# A minibinder against a Marinomonas DUF7793 protein

A lysine stands out from one helix of the target, a positive charge amid alanine, isoleucine, methionine and leucine side chains. The target is a DUF7793 domain-containing protein from an unclassified Marinomonas, possibly a single domain of it, and the binder has 92 residues. Every structure and binding outcome here is computationally predicted, not measured.

Target sequence: MFLDDLPFGLFMEIEPNIMEVIINEGVQISRQQIEQMEQGLLQKYQDHPYSLLINRKNAYSHEHDALSRVAELKNVEAMAIIAYTDATAIAAKMHLLYSNNIQIFTDKASALNWLKQNQ

Starting binder: MKKKKKKLSKKAIRFIVFVFIQILEFRIKIVEKKLKKNPGNKKTKLLLEILKEFLALLKKKGKEPGKEEAVKDFLDENPFFREFVFYLLKKK

The predicted pose of the binder on its target:
């Protein structure tokens, strides 16, 4: 399934090998939806490494087994999460329990600069 | 569409919020004991940080006028935090 066919979010390559992800308001991301996203990413990038910019413009959540599945995404060099509120930032820190290649930012420019330094 | 049913008295909301905070404080104590046994465990230290930050945010909401409703509304608007605390209780 292609990334553009996934109904739970928007997926946009904003720089070479950097995919911006905006999950829709009110979605609770499941393990299966992370697997669908991975299939779309691998279809686009195949064996090449890529980075993710997770732009938390909308309020959404994860099932707990989805958090561990995000840490298992193949070929991800780095993941930057943009959080615009204290509550969102604390929730995003849950990802750090499962992975070391994730960092949390309060603005898009800082997140993007960090991702470019890690490529 | 957001749904919200106000079926609870202020006394009931206050009790639910109090119990939730007691549970969170209990979990923090358990994680503190785990960290004392293994002070170099980065994931345990991070979990403790997350739980303490969440508790601080709830206590800040609890100091506002209309505190019981404010905390309840915050938890309803941020179900991930509520589910996370219950998840920790269920596993241990």
């Amino acid at each position: 399934m292609f990334l553009d066919d996934l109904p739970f979010g928007l997926f946009m390559e904003i720089e070479p090998n950097i995919m911006e992800v905006i999950i829709n308001e009110g979605v609770q991301i499941s393990r299966q939806q992370i697997e669908q996203m991975e299939q779309g990413l691998l279809q686009k990038y195949q064996d090449h490494p890529y980075s993710l910019l997770i732009n938390r413009k909308n309020a959404y959540s994860h099932e707990h087994d989805a958090l561990s599945r995000v840490a298992e995404l193949k070929n991800v060099e780095a993941m930057a999460i943009i959080a615009y509120t204290d509550a969102t930032a604390i929730a995003a820190k849950m990802h750090l329990l499962y992975s070391n290649n994730i960092q949390i930012f309060t603005d898009k420019a800082s997140a993007l600069n960090w991702l470019k330094q890690n490529q | 569409m957001k749904k919200k049913k106000k079926k609870l008295s202020k006394k009931a909301i206050r009790f639910i919020v109090f119990v939730f905070i007691q549970i969170l404080e209990f979990r923090i104590k358990i994680v503190e004991k785990k960290l004392k046994k293994n002070p170099g465990n980065k994931k345990t230290k991070l979990l403790l940080e997350i739980l303490k930050e969440f508790l601080a945010l709830l206590k800040k909401k609890g100091k506002e006028p209309g505190k019981e409703e404010a905390v309840k509304d915050f938890l309803d608007e941020n179900p991930f935090f509520r589910e996370f605390v219950f998840y920790l209780l269920k596993k241990k």

That lysine is target Lys93. The binder's second helix runs past it and target Ile90, Met94 and Leu97, while its fourth reaches target Ser61 and His64. Each variant edits the template, the best binder so far, which is initially the starting design.

## The two contact helices

The first variant changes isoleucine 50 to aspartate and tyrosine 87 to leucine. Its predicted grip on the target loosens sharply, and no reliable pose emerges. In the template, Ile50 rests against target Lys93, Met94 and Leu97, and Tyr87 against target His64. Burying a carboxylate in that largely nonpolar patch is probably costly, though either edit could contribute.

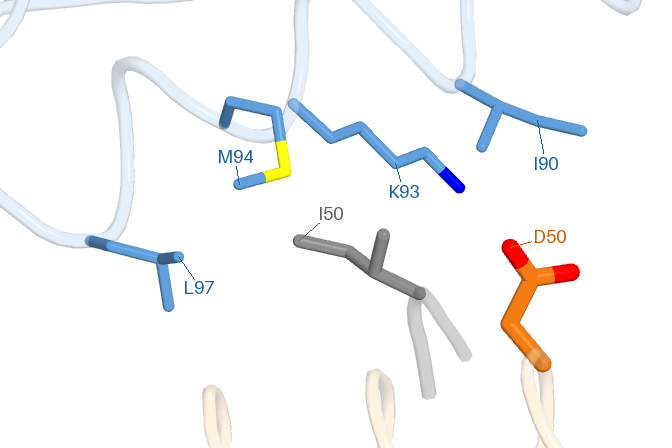
Isoleucine 50 to aspartate, overlaid on the template's pose near target Ile90, Lys93, Met94 and Leu97, with the old side chain gray, the new orange and target residues blue. Each close-up shows one of several predicted models, with close polar atoms joined by dashes; some don't hold up in repeat predictions, and the text doesn't count them.

Changing leucine 46 to isoleucine and phenylalanine 80 to alanine is a predicted improvement. Ile46 still meets target Leu96 and Leu97. Ala80 keeps target Ser61 but gives up Leu67, Ala91 and Met94, while binder Phe54 gains target Ile90 and Ala91. Removing the ring may let the helices settle differently. Both edits enter the template.

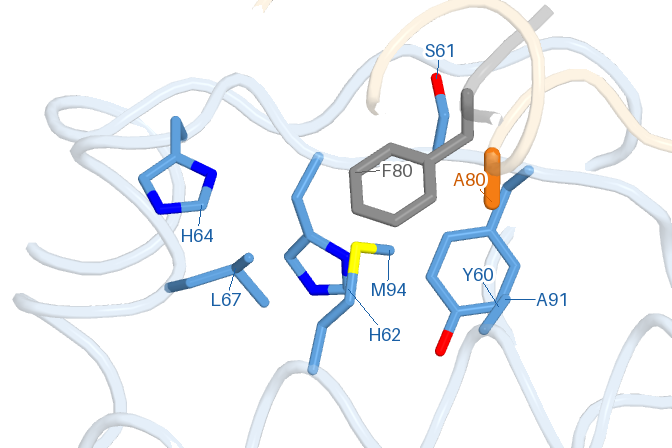
Phenylalanine 80 to alanine, with target Ser61, Leu67, Ala91 and Met94.

## The margins

With glutamate 77 to asparagine and lysine 90 to leucine, the binder is expected to bind worse. Position 77 only grazes target Ala59 before and after, and binder position 90 makes no lasting contact. Binder Lys43 and Phe54 lose their contacts with target Leu97 and Ala91 respectively, so the effect may be indirect.

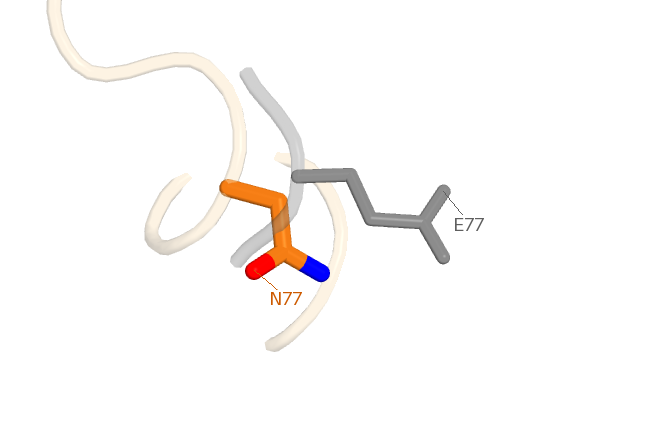
Glutamate 77 to asparagine, with no target residue near enough to draw.

With lysine 2 to glutamine and lysine 5 to valine, predicted binding appears unaffected. Neither loop lysine holds the target, and Gln2 merely brushes target Gly26. The template stays as it is.

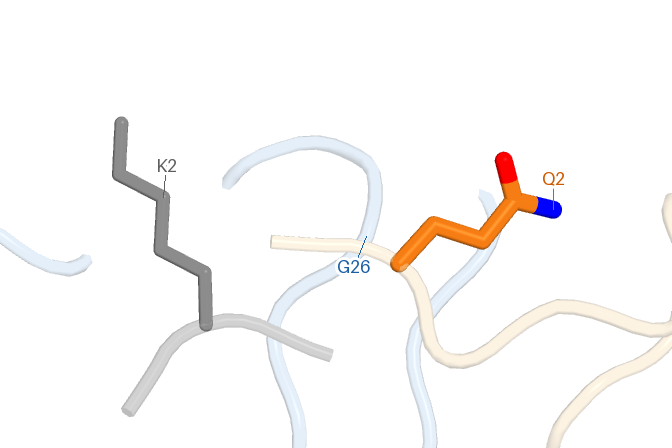
Lysine 2 to glutamine near target Gly26, with the old binder overlaid on the new pose.

## Helix 4 and the Ser61 loop

Introducing alanine 80 to tyrosine and glutamate 83 to serine produces a predicted loss in binding. Tyr80 adds contacts with target His62, Leu67 and Met94, but Ser83 drops the glutamate's hydrogen bond to target Gln28, and binder Phe54 leaves target Ile90 and Ala91. A ring at 80 may prop the surfaces apart, although the lost hydrogen bond could also explain the result.

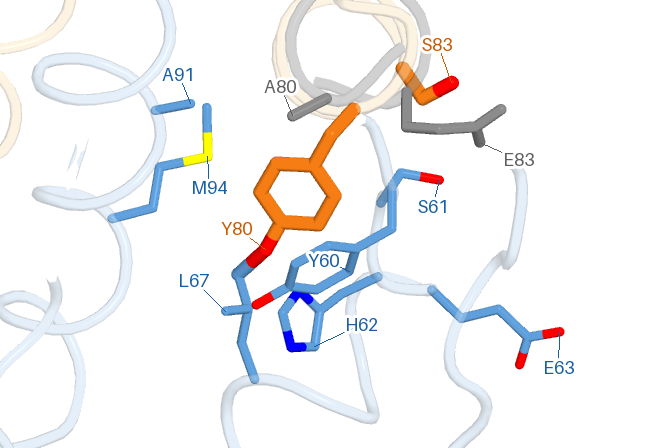
Alanine 80 to tyrosine and glutamate 83 to serine, with target Ser61, His62, Glu63, Leu67 and Met94.

## Helix 2 and its surroundings

Applying isoleucine 46 to phenylalanine and glutamate 49 to glutamine disfavors modelled binding. Phe46 keeps target Leu96 but loses Leu97, and neutral Gln49 trades a salt bridge to target Lys93 for a faint touch. Both shape and charge may matter.

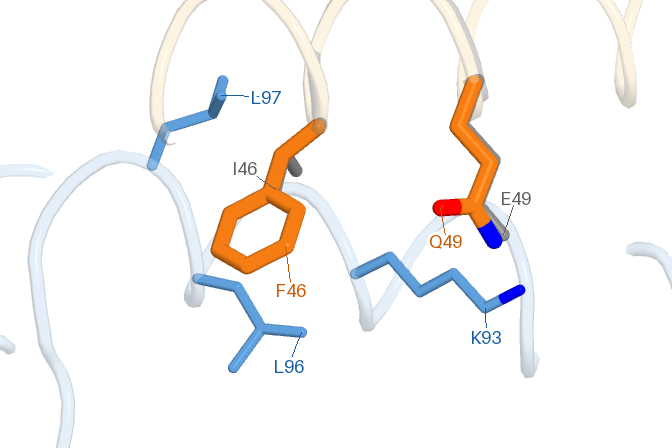
Isoleucine 46 to phenylalanine and glutamate 49 to glutamine, with target Lys93, Leu96 and Leu97.

With glutamate 53 to tyrosine and tyrosine 87 to asparagine, the computed grip loosens drastically, leaving no dependable pose. Glu53 lies against target Ile90 and pairs with Lys93, a charge pairing tyrosine cannot supply. The ring that meets target His64 disappears as well.

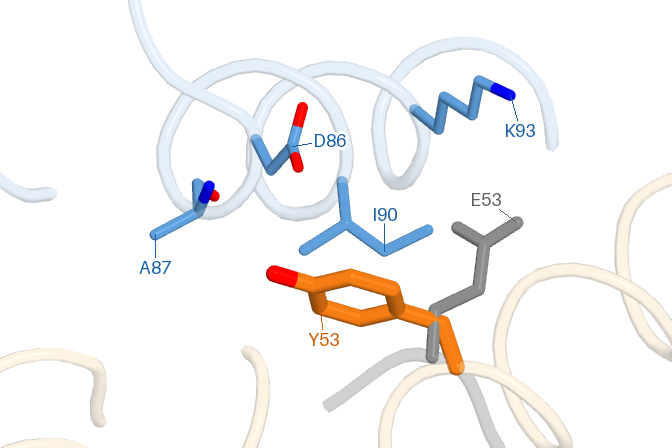
Glutamate 53 to tyrosine, with target Asp86, Ala87, Ile90 and Lys93.

Changing glutamate 53 to isoleucine and phenylalanine 54 to isoleucine is a large predicted step backward, with the binder's placement uncertain. The edits remove a salt-bridge partner of target Lys93 and the ring against target Ile90 and Ala91. Adjacent beta-branched residues might also strain the helix.

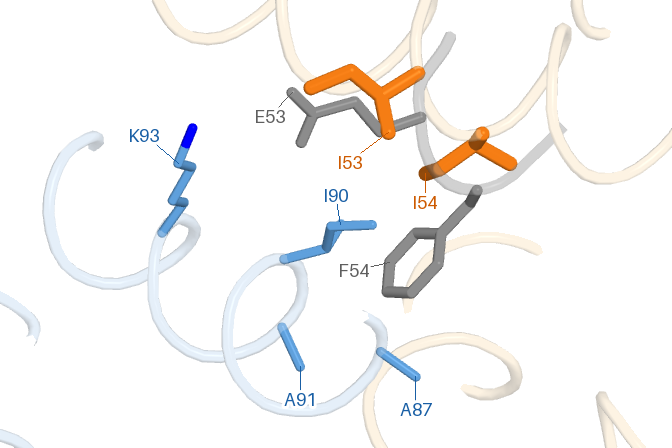
Glutamate 53 and phenylalanine 54, each to isoleucine, with target Ala87, Ile90, Ala91 and Lys93.

Given leucine 47 to lysine and glutamate 77 to aspartate, the binder is expected to bind far worse, and its position is unresolved. Leu47 only skims target Leu97, and Glu77 target Ala59, so these contacts do not explain the drop.

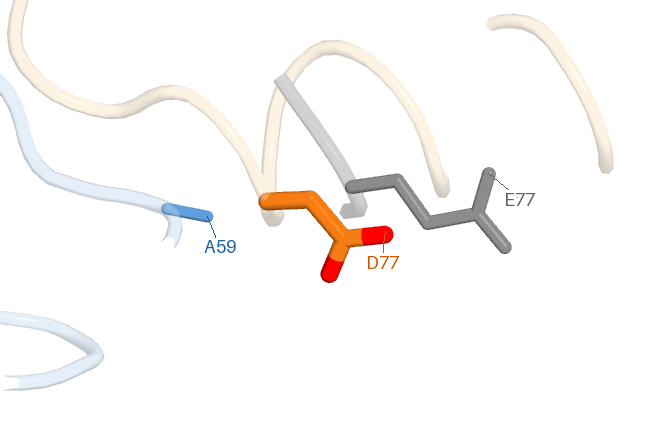
Glutamate 77 to aspartate near target Ala59, overlaid on the template's pose.

With isoleucine 46 to methionine and isoleucine 50 to arginine, predicted binding appears greatly diminished, and no trustworthy complex forms. The isoleucines together cover target Lys93, Met94, Leu96 and Leu97. Methionine stays nonpolar, so arginine, bringing positive charge beside Lys93, is the likelier cause.

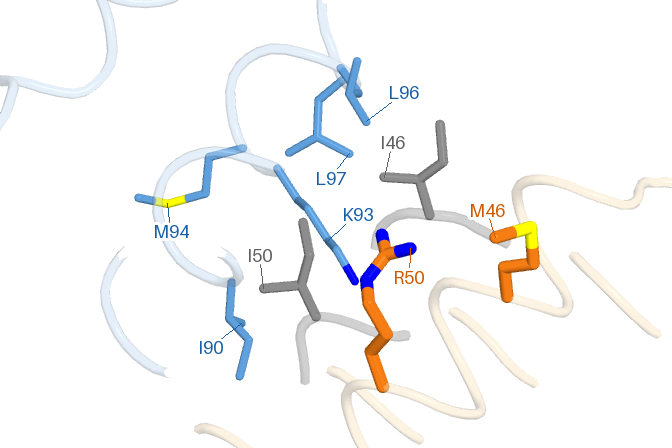
Isoleucine 46 to methionine and isoleucine 50 to arginine, overlaid on the template's pose near target Lys93, Met94, Leu96 and Leu97.

Introducing lysine 43 to asparagine and glutamate 53 to asparagine produces a large predicted loss, without a credible pose. Lys43 lies against target Leu97 and hydrogen-bonds to its backbone, while Glu53 pairs with target Lys93. Short, neutral asparagines probably replace neither.

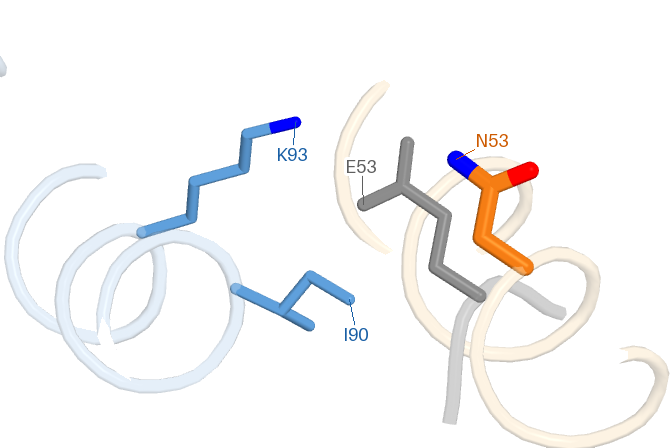
Glutamate 53 to asparagine, overlaid on the template's pose near target Ile90 and Lys93.

Applying arginine 27 to tyrosine and phenylalanine 54 to methionine favors modelled binding. Position 27 has no lasting target contact in either form. Met54 sits lightly by target Ile90 and Met94, where the ring pressed on Ile90 and Ala91. Binder Leu57 gains target Asp86, and binder Phe81 regains target Ala87 and Ile90, perhaps because flexible methionine leaves them room. Both edits are carried forward.

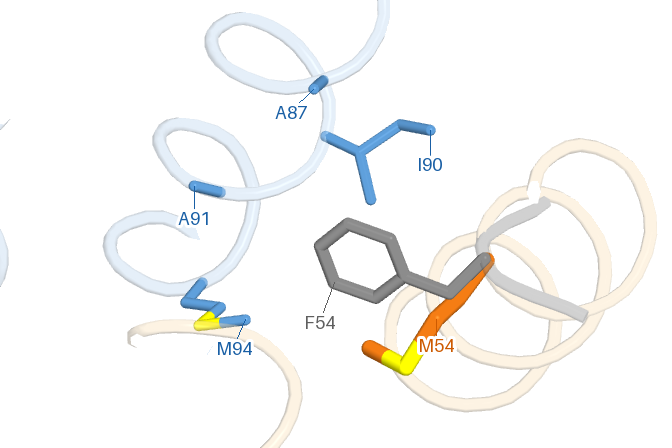
Phenylalanine 54 to methionine, with target Ala87, Ile90, Ala91 and Met94.

## The His64 edge

With lysine 2 to methionine and tyrosine 87 to serine, the predicted grip loosens. Position 2 makes no lasting contact. Ser87 still meets target His64, but offers much less surface than a ring, which probably accounts for the loss.

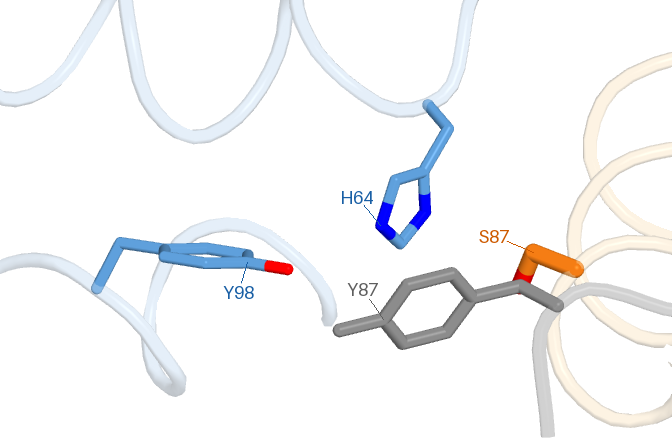
Tyrosine 87 to serine, with target His64 and Tyr98.

## Around Lys93 and Met94

Changing glutamate 49 to glutamine and glutamate 53 to leucine is a large step backward in predicted binding. Leu53 lies against target Ile90 and Lys93, and Gln49 grazes Lys93, but both salt bridges are gone. Nonpolar contact seems a poor substitute for charge pairing here.

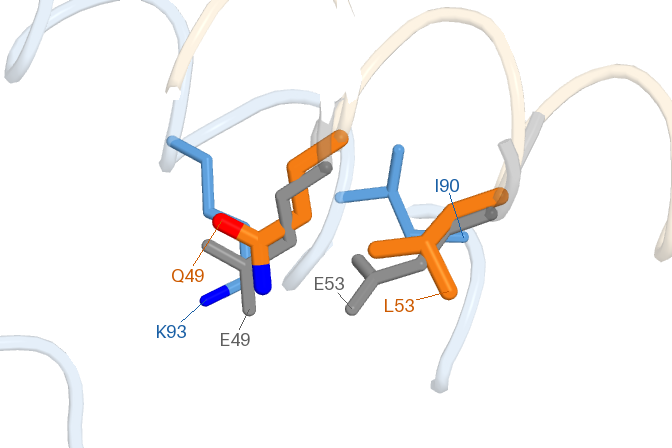
Glutamate 49 to glutamine and glutamate 53 to leucine, with target Ile90 and Lys93.

With isoleucine 46 to tyrosine and glutamate 53 to methionine, the binder is expected to bind much worse. Tyr46, like phenylalanine earlier, keeps target Leu96 and misses Leu97. Met53 touches target Ile90 and Lys93 without a salt bridge. Every replacement of Glu53 so far accompanies a large predicted loss, which suggests its charge matters, though none is tested alone.

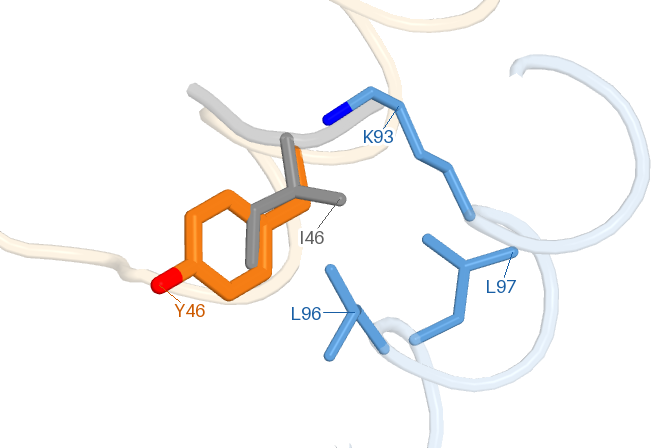
Isoleucine 46 to tyrosine, with target Lys93, Leu96 and Leu97.

With glutamate 77 to phenylalanine and phenylalanine 81 to methionine, computed binding appears diminished. Phe77 reaches target Ala91 and Met94, while Met81 abandons target Ala87 and Ile90 and only brushes Met94. The pose shifts, separating binder Phe84 from target Met94 and binder Tyr87 from target His64. The new ring seems to gain its place at the expense of established contacts.

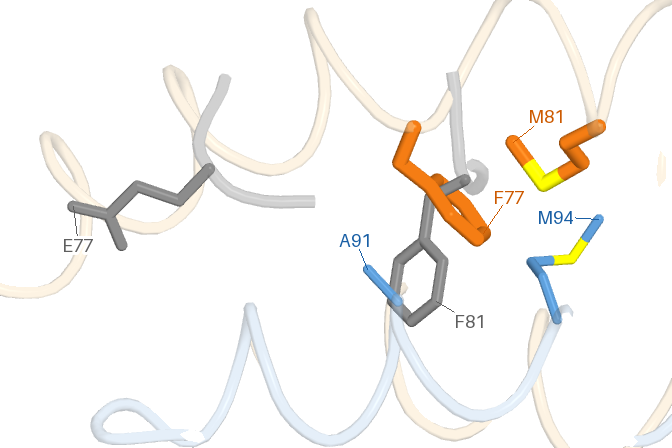
Glutamate 77 to phenylalanine and phenylalanine 81 to methionine near target Ala91 and Met94, with the old binder overlaid on the new pose.

Introducing isoleucine 50 to tryptophan and tyrosine 87 to serine produces a severe predicted loss and no convincing pose. Ser87 costs less in its earlier variant, which points to tryptophan, probably too bulky for Ile50's place among target Lys93, Met94 and Leu97.

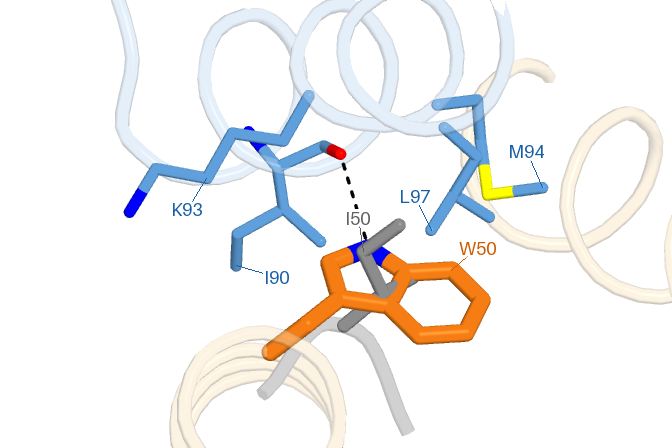
Isoleucine 50 to tryptophan, with target Ile90, Lys93, Met94 and Leu97.

## Helix 3

Applying phenylalanine 74 to leucine and leucine 75 to isoleucine strongly favors modelled binding. Leu74 only skims target Ala87, where the ring rests on it, and position 75 stays off the interface. Binder Glu53 adds packing against target Lys93, and binder Pro79 and Ala80 gain target Ser61 and Ala91 respectively. Repacking within the binder may seat it more closely, though neither edit is isolated. Both are kept.

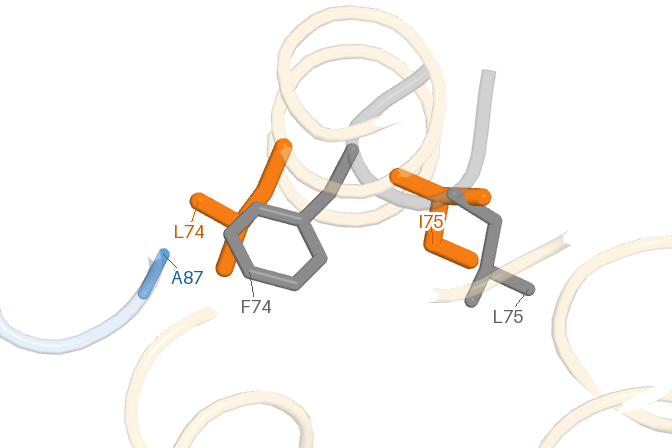
Phenylalanine 74 to leucine and leucine 75 to isoleucine, with target Ala87.

## The whole interface

The best design adds Tyr27, Ile46, Met54, Leu74, Ile75 and Ala80 to the start. It is predicted to bind far better, with a confidently modelled interface.

Final binder: MKKKKKKLSKKAIRFIVFVFIQILEFYIKIVEKKLKKNPGNKKTKILLEILKEMLALLKKKGKEPGKEEAVKDLIDENPAFREFVFYLLKKK

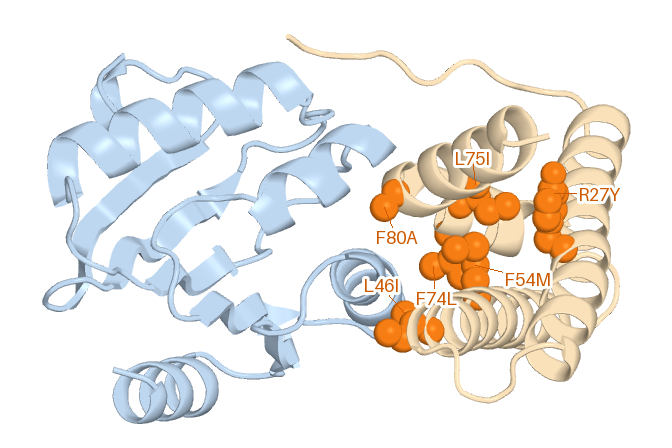
The final complex, with the target pale blue, the binder pale orange and side chains that differ from the start as orange spheres.

The predictions favor glutamates at binder positions 49 and 53 to pair with target Lys93, and compact aliphatic residues at 46 and 50 against target Met94, Leu96 and Leu97. Binder Leu57 and Phe81 cover target Ala87 and Ile90, and binder Phe84 meets target Met94. At the edges, the models support keeping binder Lys43 by target Leu97, Glu83 for its hydrogen bond to target Gln28, and Tyr87 against target His64.

The preferred designs carry methionine at 54, leucine at 74 and alanine at 80 in place of phenylalanines, suggesting that fit matters more than bulk. Although every edit is tested with a partner, the predictions argue against neutralizing Glu53, placing charge or tryptophan at 50, and adding aromatic rings at 46, 77 or 80.